The target is a CsbD family protein from Guyparkeria.

Target sequence: MSAGRRRLPTMKRAKLHRSSVMKWDHIAGNWRSFIGHAEEYWGKITGDEFAVLEGKKDELIGKIQARYGVSEQEAREQIQEFQKRMKEELGAEGVPKK

Starting nanobody, numbered sequentially along the chain, as is the target: QVQLVETGGGLVQAGGSLRLSCAASGSTSSIRSMGWFRQAPGKEREFVATIIWSSGITYYADSVKGRFTISRDNGKNMVYLQMHSLKPEDTAIYYCAASKFAAPPRARFWDYWGQGTQVTVSS

The predicted pose of the binder on its target:
Amino acid sequence: MSAGRRRLPTMKRAKLHRSSVMKWDHIAGNWRSFIGHAEEYWGKITGDEFAVLEGKKDELIGKIQARYGVSEQEAREQIQEFQKRMKEELGAEGVPKK
Amino acid sequence: QVQLVETGGGLVQAGGSLRLSCAASGSTSSIRSMGWFRQAPGKEREFVATIIWSSGITYYADSVKGRFTISRDNGKNMVYLQMHSLKPEDTAIYYCAASKFAAPPRARFWDYWGQGTQVTVSS
């Protein structure tokens, strides 16, 4: 039970401040519940188009790039912002109702 | 933190033209789109036009297609709305907005807002 304690106090505080996003694995595992929220930010992608992605991050990146003409890095930054807003709205383990 | 300032509003006769400008300042590197919304008295704020910052792709509300053009200045954080063939129903406060996402469809998902500029179109 004492493993890892010694190395982490400063790094853990920094990680906690930076760990302000919902993990993608959680979103992907509940993808159909998150589609409605995704549509609010990427309204040019339809619910059916989101459903086909099955929560696969690489496919969402590609869809955002294709629909909005943005680079891969810009699409990744928007997905990170979405993850941040999902955590702010729902908490780390939340799932949208309805 | 981003500040948006609109200019160019005013009174114009139906059929006339007007150009709105919006200057963005502050920490603008996170902005992915800028756009215009408008609000007439007693109505909800409605989408008018948006431009995606990196690609230059534009979207318009159906009610303004063919009459309004959104554009941006290269090298400056300026967005413009050129309005032609104005109608009395275009009368509203016009708001500049910016988002960290590419063109969210509803006003409440836009992150930054200007104070608005009045456009009045008389018969």

All structures and binding effects here come from computation, and none has been measured.

## Mutant 1

If I52A/D111I were made in the starting nanobody, the current lead, would binding to the target suffer?

Prediction: Yes, binding would suffer badly, and the mutant cannot be placed reliably on the target. In the lead, CDR2 residue I52 packs against target Y68, and CDR3 residue D111 forms a salt bridge with target R85. Alanine has less reach and isoleucine has no charge, so either substitution could be responsible.

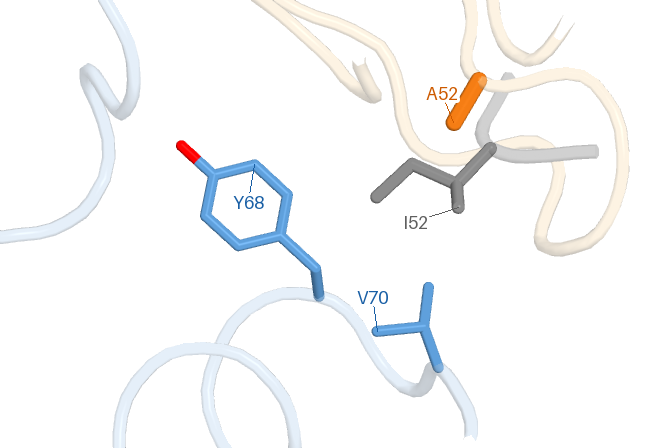
I52A near target Y68 and V70, with the old side chain gray, the new one orange and target residues blue, as in all close-ups. The close-ups each come from a single predicted structure, whose polar contacts are dashed; the discussion ignores those that don't recur across predictions.

## Mutant 2

What is your best estimate: does R32H/F101L strengthen, weaken or preserve binding?

Prediction: It weakens binding greatly, leaving no dependable model of the complex. CDR1 residue R32 normally pairs with target E77, while F101 in CDR3 lies against target Y41, W42, Q78, E81, F82 and R85. Histidine is shorter than arginine and mostly neutral, and leucine lacks the flat ring that probably suits this partly aromatic patch.

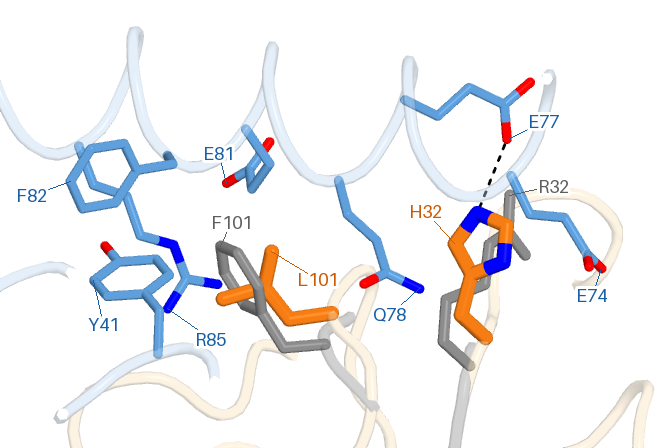
F101L and R32H with target Y41, E74, E77, Q78, E81, F82 and R85.

## Mutant 3

What does Y59P/F101N do to the interaction with the target?

Prediction: It loosens the interaction severely, and the binding geometry becomes uncertain. The lead's Y59, in CDR2, rests on target K44 and hydrogen-bonds to the backbone of target R67. Proline offers neither a large ring nor a hydroxyl and may distort the strand. Asparagine puts a small polar group where F101 supplied broad nonpolar packing.

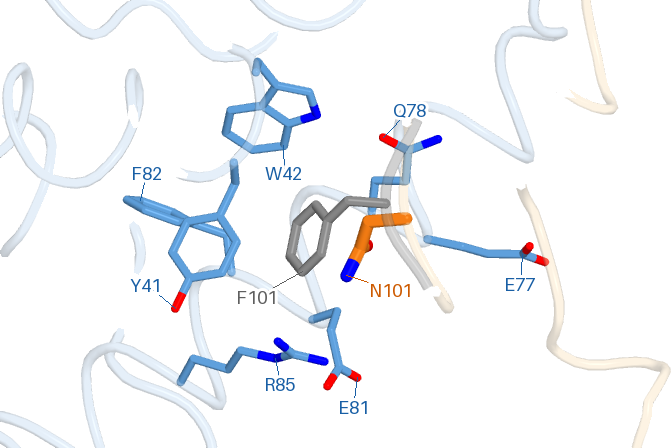
F101N, laid onto the lead's pose, with target Y41, W42, E77, Q78, E81, F82 and R85.

## Mutant 4

Would binding suffer if S54N/D111M were made?

Prediction: Yes, considerably, and no trustworthy bound arrangement emerges. S54 in CDR2 hydrogen-bonds to target E74. Asparagine could do likewise in principle, whereas methionine cannot reproduce the salt bridge from D111 to target R85. That makes the lost charge a plausible cause, though it is not tested alone.

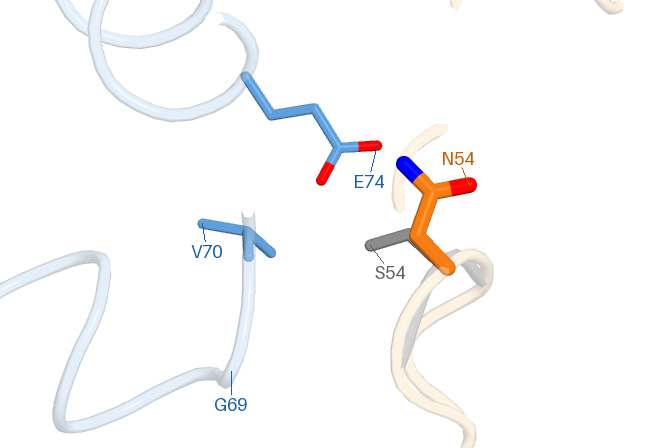
S54N, laid onto the lead's pose, near target G69, V70 and E74.

## Mutant 5

Would you estimate that S54E/F109H strengthens, weakens or preserves binding?

Prediction: It roughly preserves binding. E54 gives up serine's hydrogen bond to target E74 and brings a like charge close to it, but packs against target S71 and E74 and hydrogen-bonds to S71, including its backbone. In CDR3, H109 keeps phenylalanine's packing on target E40 and Y41 and adds hydrogen bonds to both. Gains and costs may cancel, and the lead is unchanged.

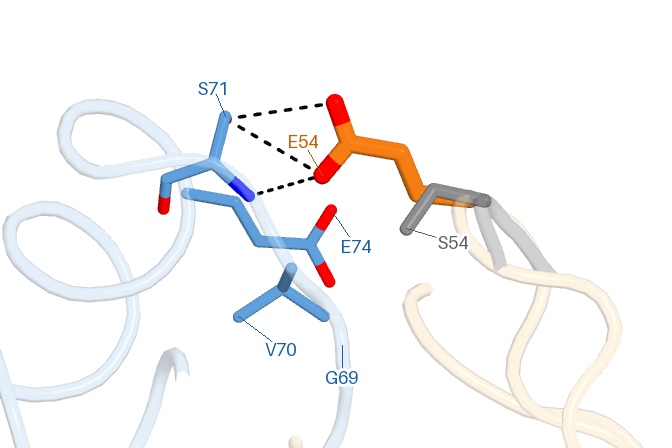
S54E among target G69, V70, S71 and E74.

## Mutant 6

How does I57V/P104D affect the interaction?

Prediction: It loosens the interaction sharply, with no convincing fit to the target. I57 in CDR2 only grazes target Y68 and G69, and P104 in CDR3 only brushes target E40 and Y41, so lost contacts explain little. Aspartate may be repelled by E40, or the loop may need proline's rigidity.

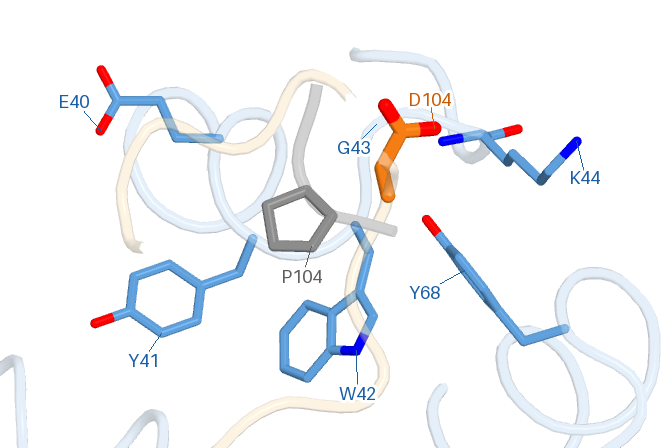
P104D with target E40, Y41, W42, G43, K44 and Y68.

## Mutant 7

If K100R/D111Q were made, would binding suffer?

Prediction: Yes, it would suffer greatly, and where the mutant sits is unclear. CDR3 residue K100 packs against and forms a salt bridge with target E81, close to the like-charged target K84 and R85. Arginine keeps that positive charge, while glutamine removes the negative one with which D111 pairs with R85. The local charge balance may therefore worsen.

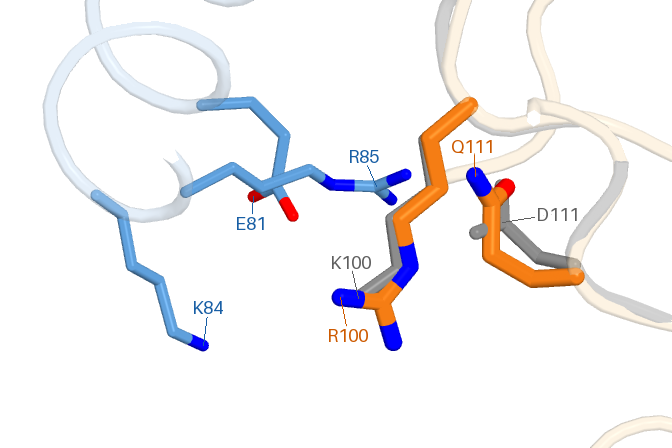
K100R and D111Q, laid onto the lead's pose, with target E81, K84 and R85.

## Mutant 8

By your best estimate, does I52W/F101P strengthen, weaken or preserve binding?

Prediction: It weakens binding drastically, and no credible complex results. Tryptophan may be too bulky for the space where I52 meets target Y68. Proline removes the F101 ring from the patch around target Y41, W42 and F82 and constrains the CDR3 backbone. Their separate effects are unknown.

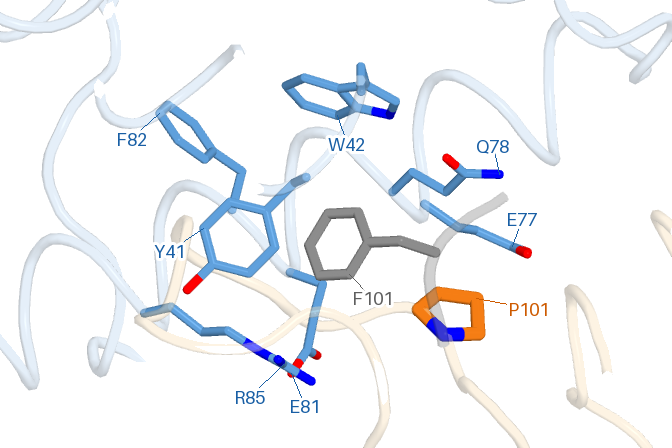
F101P, laid onto the lead's pose, with target Y41, W42, E77, Q78, E81, F82 and R85.

## Mutant 9

What does I52V/P105T do to the interaction?

Prediction: It loosens the interaction. V52 still packs on target Y68, and the binder's I57 now joins it there. In CDR3, however, P105 sat snugly against target E40 and G43, which threonine hardly reaches. The contacts point to position 105, where proline probably provides both a close fit and a stiff loop.

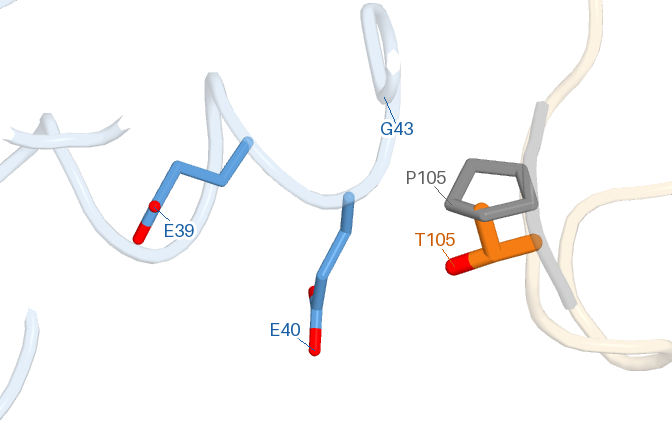
P105T beside target E39, E40 and G43.

## Mutant 10

Would S55V/Y59F make binding suffer?

Prediction: Yes, severely, and the mutant finds no well-defined position on the target. S55 in CDR2 hydrogen-bonds to the backbone of target Y68 and fits against target G69, while Y59 bonds to the backbone of target R67. Both substitutions remove a hydroxyl, and branched valine may also crowd this target loop.

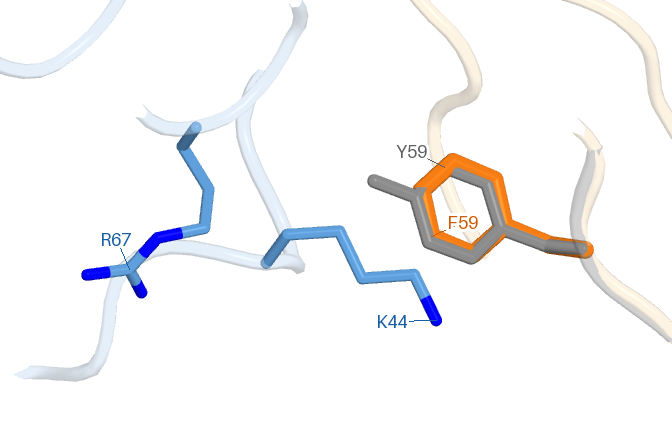
Y59F, laid onto the lead's pose, near target K44 and R67.

## Mutant 11

What is your estimate for I57V/A102Y: is binding strengthened, weakened or preserved?

Prediction: It is strengthened, and this mutant becomes the current lead. In CDR3, A102 packed only on target Y68. Tyrosine extends that packing to target I64, V70 and Q78 and keeps the backbone hydrogen bond to Q78. The binder's K100 gains a backbone hydrogen bond to Q78, while F101 stops packing on it. V57 stays peripheral, so filling a largely nonpolar pocket from position 102 is the likelier source of the gain.

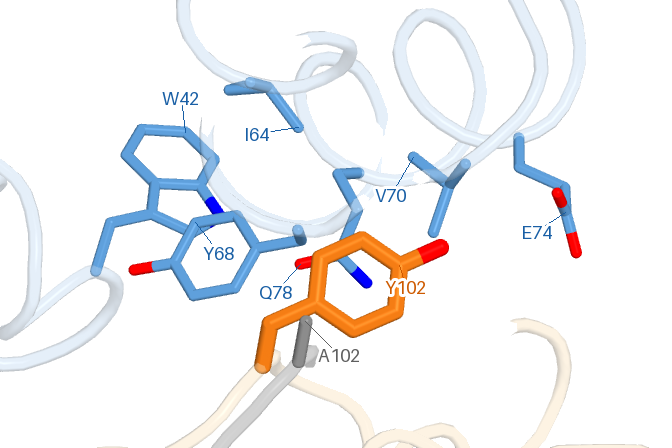
A102Y with target W42, I64, Y68, V70, E74 and Q78.

## Mutant 12

How does S55R/F101L change the new lead's interaction with the target?

Prediction: It loosens the interaction greatly, leaving the binding mode unresolved. Arginine is far larger than the serine that nestles against the target backbone at Y68 and G69. Leucine again takes away the F101 ring from target Y41, W42 and F82. Having Y102 does not make up for this pair.

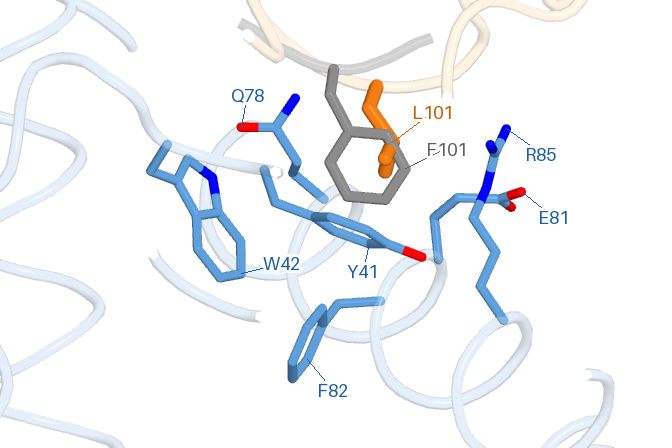
F101L with target Y41, W42, Q78, E81, F82 and R85.

## Mutant 13

If Y59W/R108K were made, would binding suffer?

Prediction: No, binding would actually improve, making this the current lead. W59 packs on target K44 and Y68, as tyrosine does in the preceding lead, but drops the hydrogen bond to the backbone of target R67. The binder's A103 also gains packing on K44. CDR3 residue R108, which paired with target E40 at the start, already has no lasting contact, and neither does K108. The broader tryptophan ring plausibly covers the surface better, though it is not tested alone.

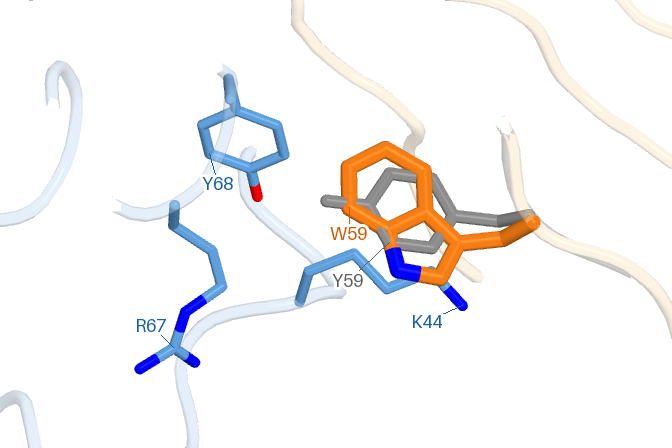
Y59W against target K44, R67 and Y68.

## Mutant 14

Do you expect F101Y/Y102G to strengthen, weaken or preserve binding?

Prediction: It weakens binding greatly. Y101 packs on target E77 and E81, leaving the aromatic patch that phenylalanine occupied, perhaps because its hydroxyl fits poorly there. G102 abandons the pocket of target W42, I64, Y68 and V70 and only skims target Q78. New contacts elsewhere, such as the binder's P104 on target Y41, do not compensate.

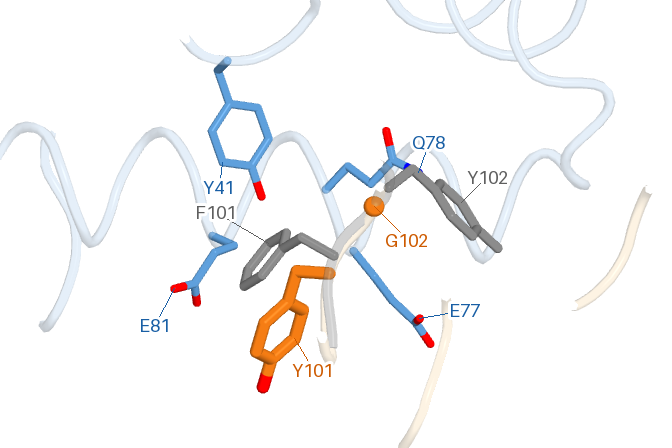
F101Y and Y102G, with the old binder laid onto the new pose, near target Y41, E77, Q78 and E81.

## Mutant 15

What does W59Y/Y102A do to the interaction?

Prediction: It loosens the interaction substantially. Both positions return to their starting residues. Y59 regains its bond to the backbone of target R67 but loses packing on target Y68. A102 retains Y68 and the backbone bond to target Q78, yet cannot reach target W42, I64 or V70. The recovered hydrogen bond seems a poor trade for so much packing.

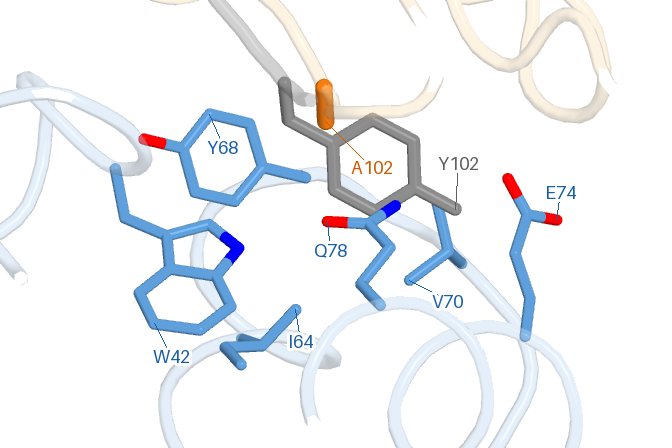
Y102A with target W42, I64, Y68, V70, E74 and Q78.

## Mutant 16

Would binding suffer with V57H/Y102P?

Prediction: Yes, binding would suffer. H57 packs on target Y68, which valine only grazed. P102 still contacts target W42, Y68 and Q78, but misses target I64 and V70 and loses the backbone hydrogen bond to Q78. The binder's K100 loses its own bond to Q78. Like alanine and glycine, proline seems too short to fill the pocket.

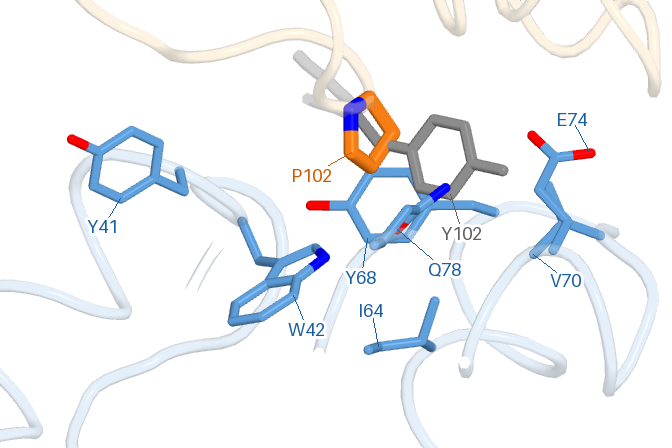
Y102P with target Y41, W42, I64, Y68, V70, E74 and Q78.

## Mutant 17

What is your best estimate: does I52V/A103G strengthen, weaken or preserve binding?

Prediction: It strengthens binding, and the mutant becomes the current lead. V52 keeps the packing on target Y68, and the binder's V57 now packs there too. In CDR3, G103 gives up alanine's contact with target K44 and its backbone hydrogen bond to target G43, while the binder's Y102 loses its backbone bond to target Q78. These contacts do not readily explain the gain, although glycine might relieve loop strain.

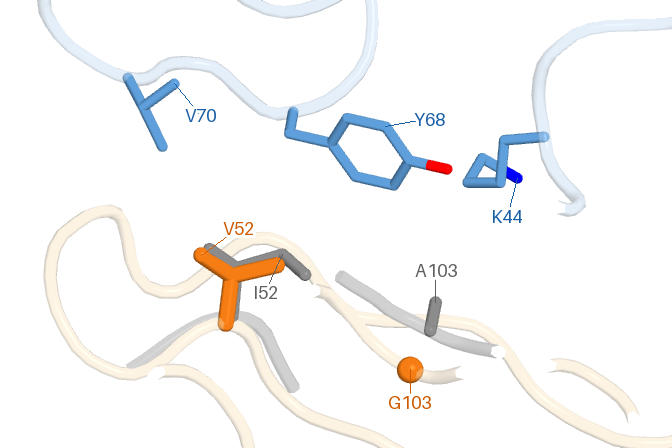
I52V and A103G near target K44, Y68 and V70.

## Mutant 18

How does F101I/D111G affect the interaction?

Prediction: It loosens the interaction severely. I101 touches target Y41, Q78 and E81 but loses target W42, F82 and R85, and G111 cannot form the salt bridge with R85. The binder's Y102 recovers its backbone bond to Q78, but K100 no longer packs on E81, nor P105 on target G43. CDR3 appears to be less well seated overall.

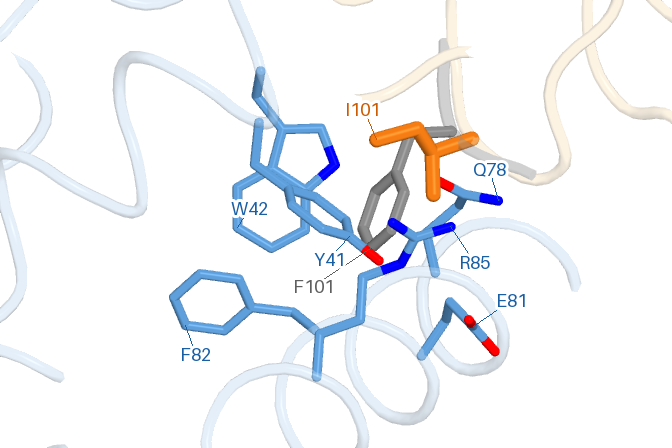
F101I with target Y41, W42, Q78, E81, F82 and R85.

## Mutant 19

If S55G/F109L were made, would binding suffer?

Prediction: Yes, it would suffer badly. G55 loses serine's hydrogen bond to the backbone of target Y68 and its close fit to target G69, and the binder's V52 also comes away from Y68. L109 still packs on target E40 and Y41. The visible damage is in CDR2, although losing the ring at 109 may contribute.

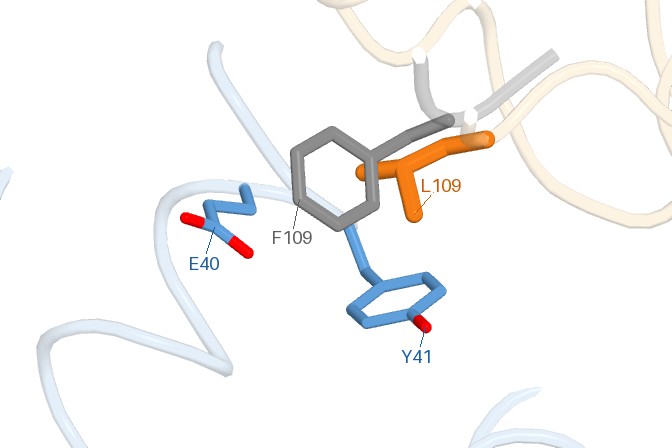
F109L against target E40 and Y41.

## What this target wants from a binder

The best design is mutant 17, which carries I52V/I57V/Y59W/A102Y/A103G/R108K. It is predicted to bind far better than the starting nanobody, and its interface is modelled with confidence.

Final sequence: QVQLVETGGGLVQAGGSLRLSCAASGSTSSIRSMGWFRQAPGKEREFVATIVWSSGVTWYADSVKGRFTISRDNGKNMVYLQMHSLKPEDTAIYYCAASKFYGPPRAKFWDYWGQGTQVTVSS

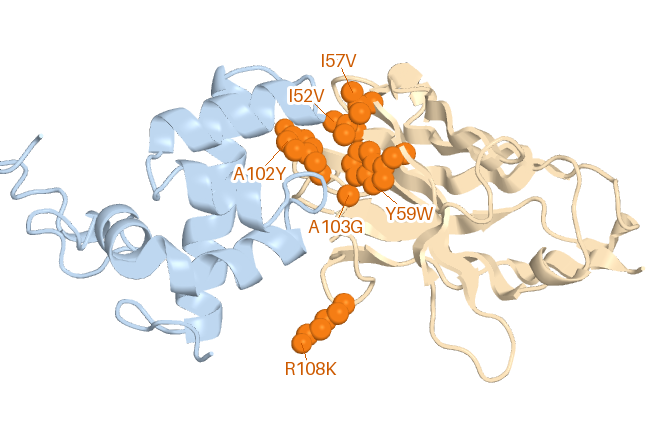
The whole final complex, with the target pale blue, the binder pale orange and side chains that differ from the start as orange spheres.

The predictions favor neighboring aromatic side chains in CDR3: phenylalanine at 101 against target Y41, W42 and F82, and tyrosine at 102 reaching target I64, Y68 and V70. In CDR2 they favor surrounding target Y68 with valines at 52 and 57, tryptophan at 59, and a small hydrogen-bonding serine at 55.

Around this core, the favored design keeps P105 and F109 against target E40, with K100 at target Q78 and E81. Salt bridges join binder R32 to target E77, binder R106 to target E40, and binder D111 to target R85. Positions 54 and 109 tolerate glutamate and histidine when these come together, and glycine at 103 is accommodated.

The predictions argue against replacing F101, even with tyrosine, shrinking Y102, removing the hydroxyl of S55 or the charge of D111, and giving up the prolines at 104 and 105. Because every mutant carries paired substitutions, these preferences are inferences, best supported where a pattern recurs, as at 55, 101, 102 and 111.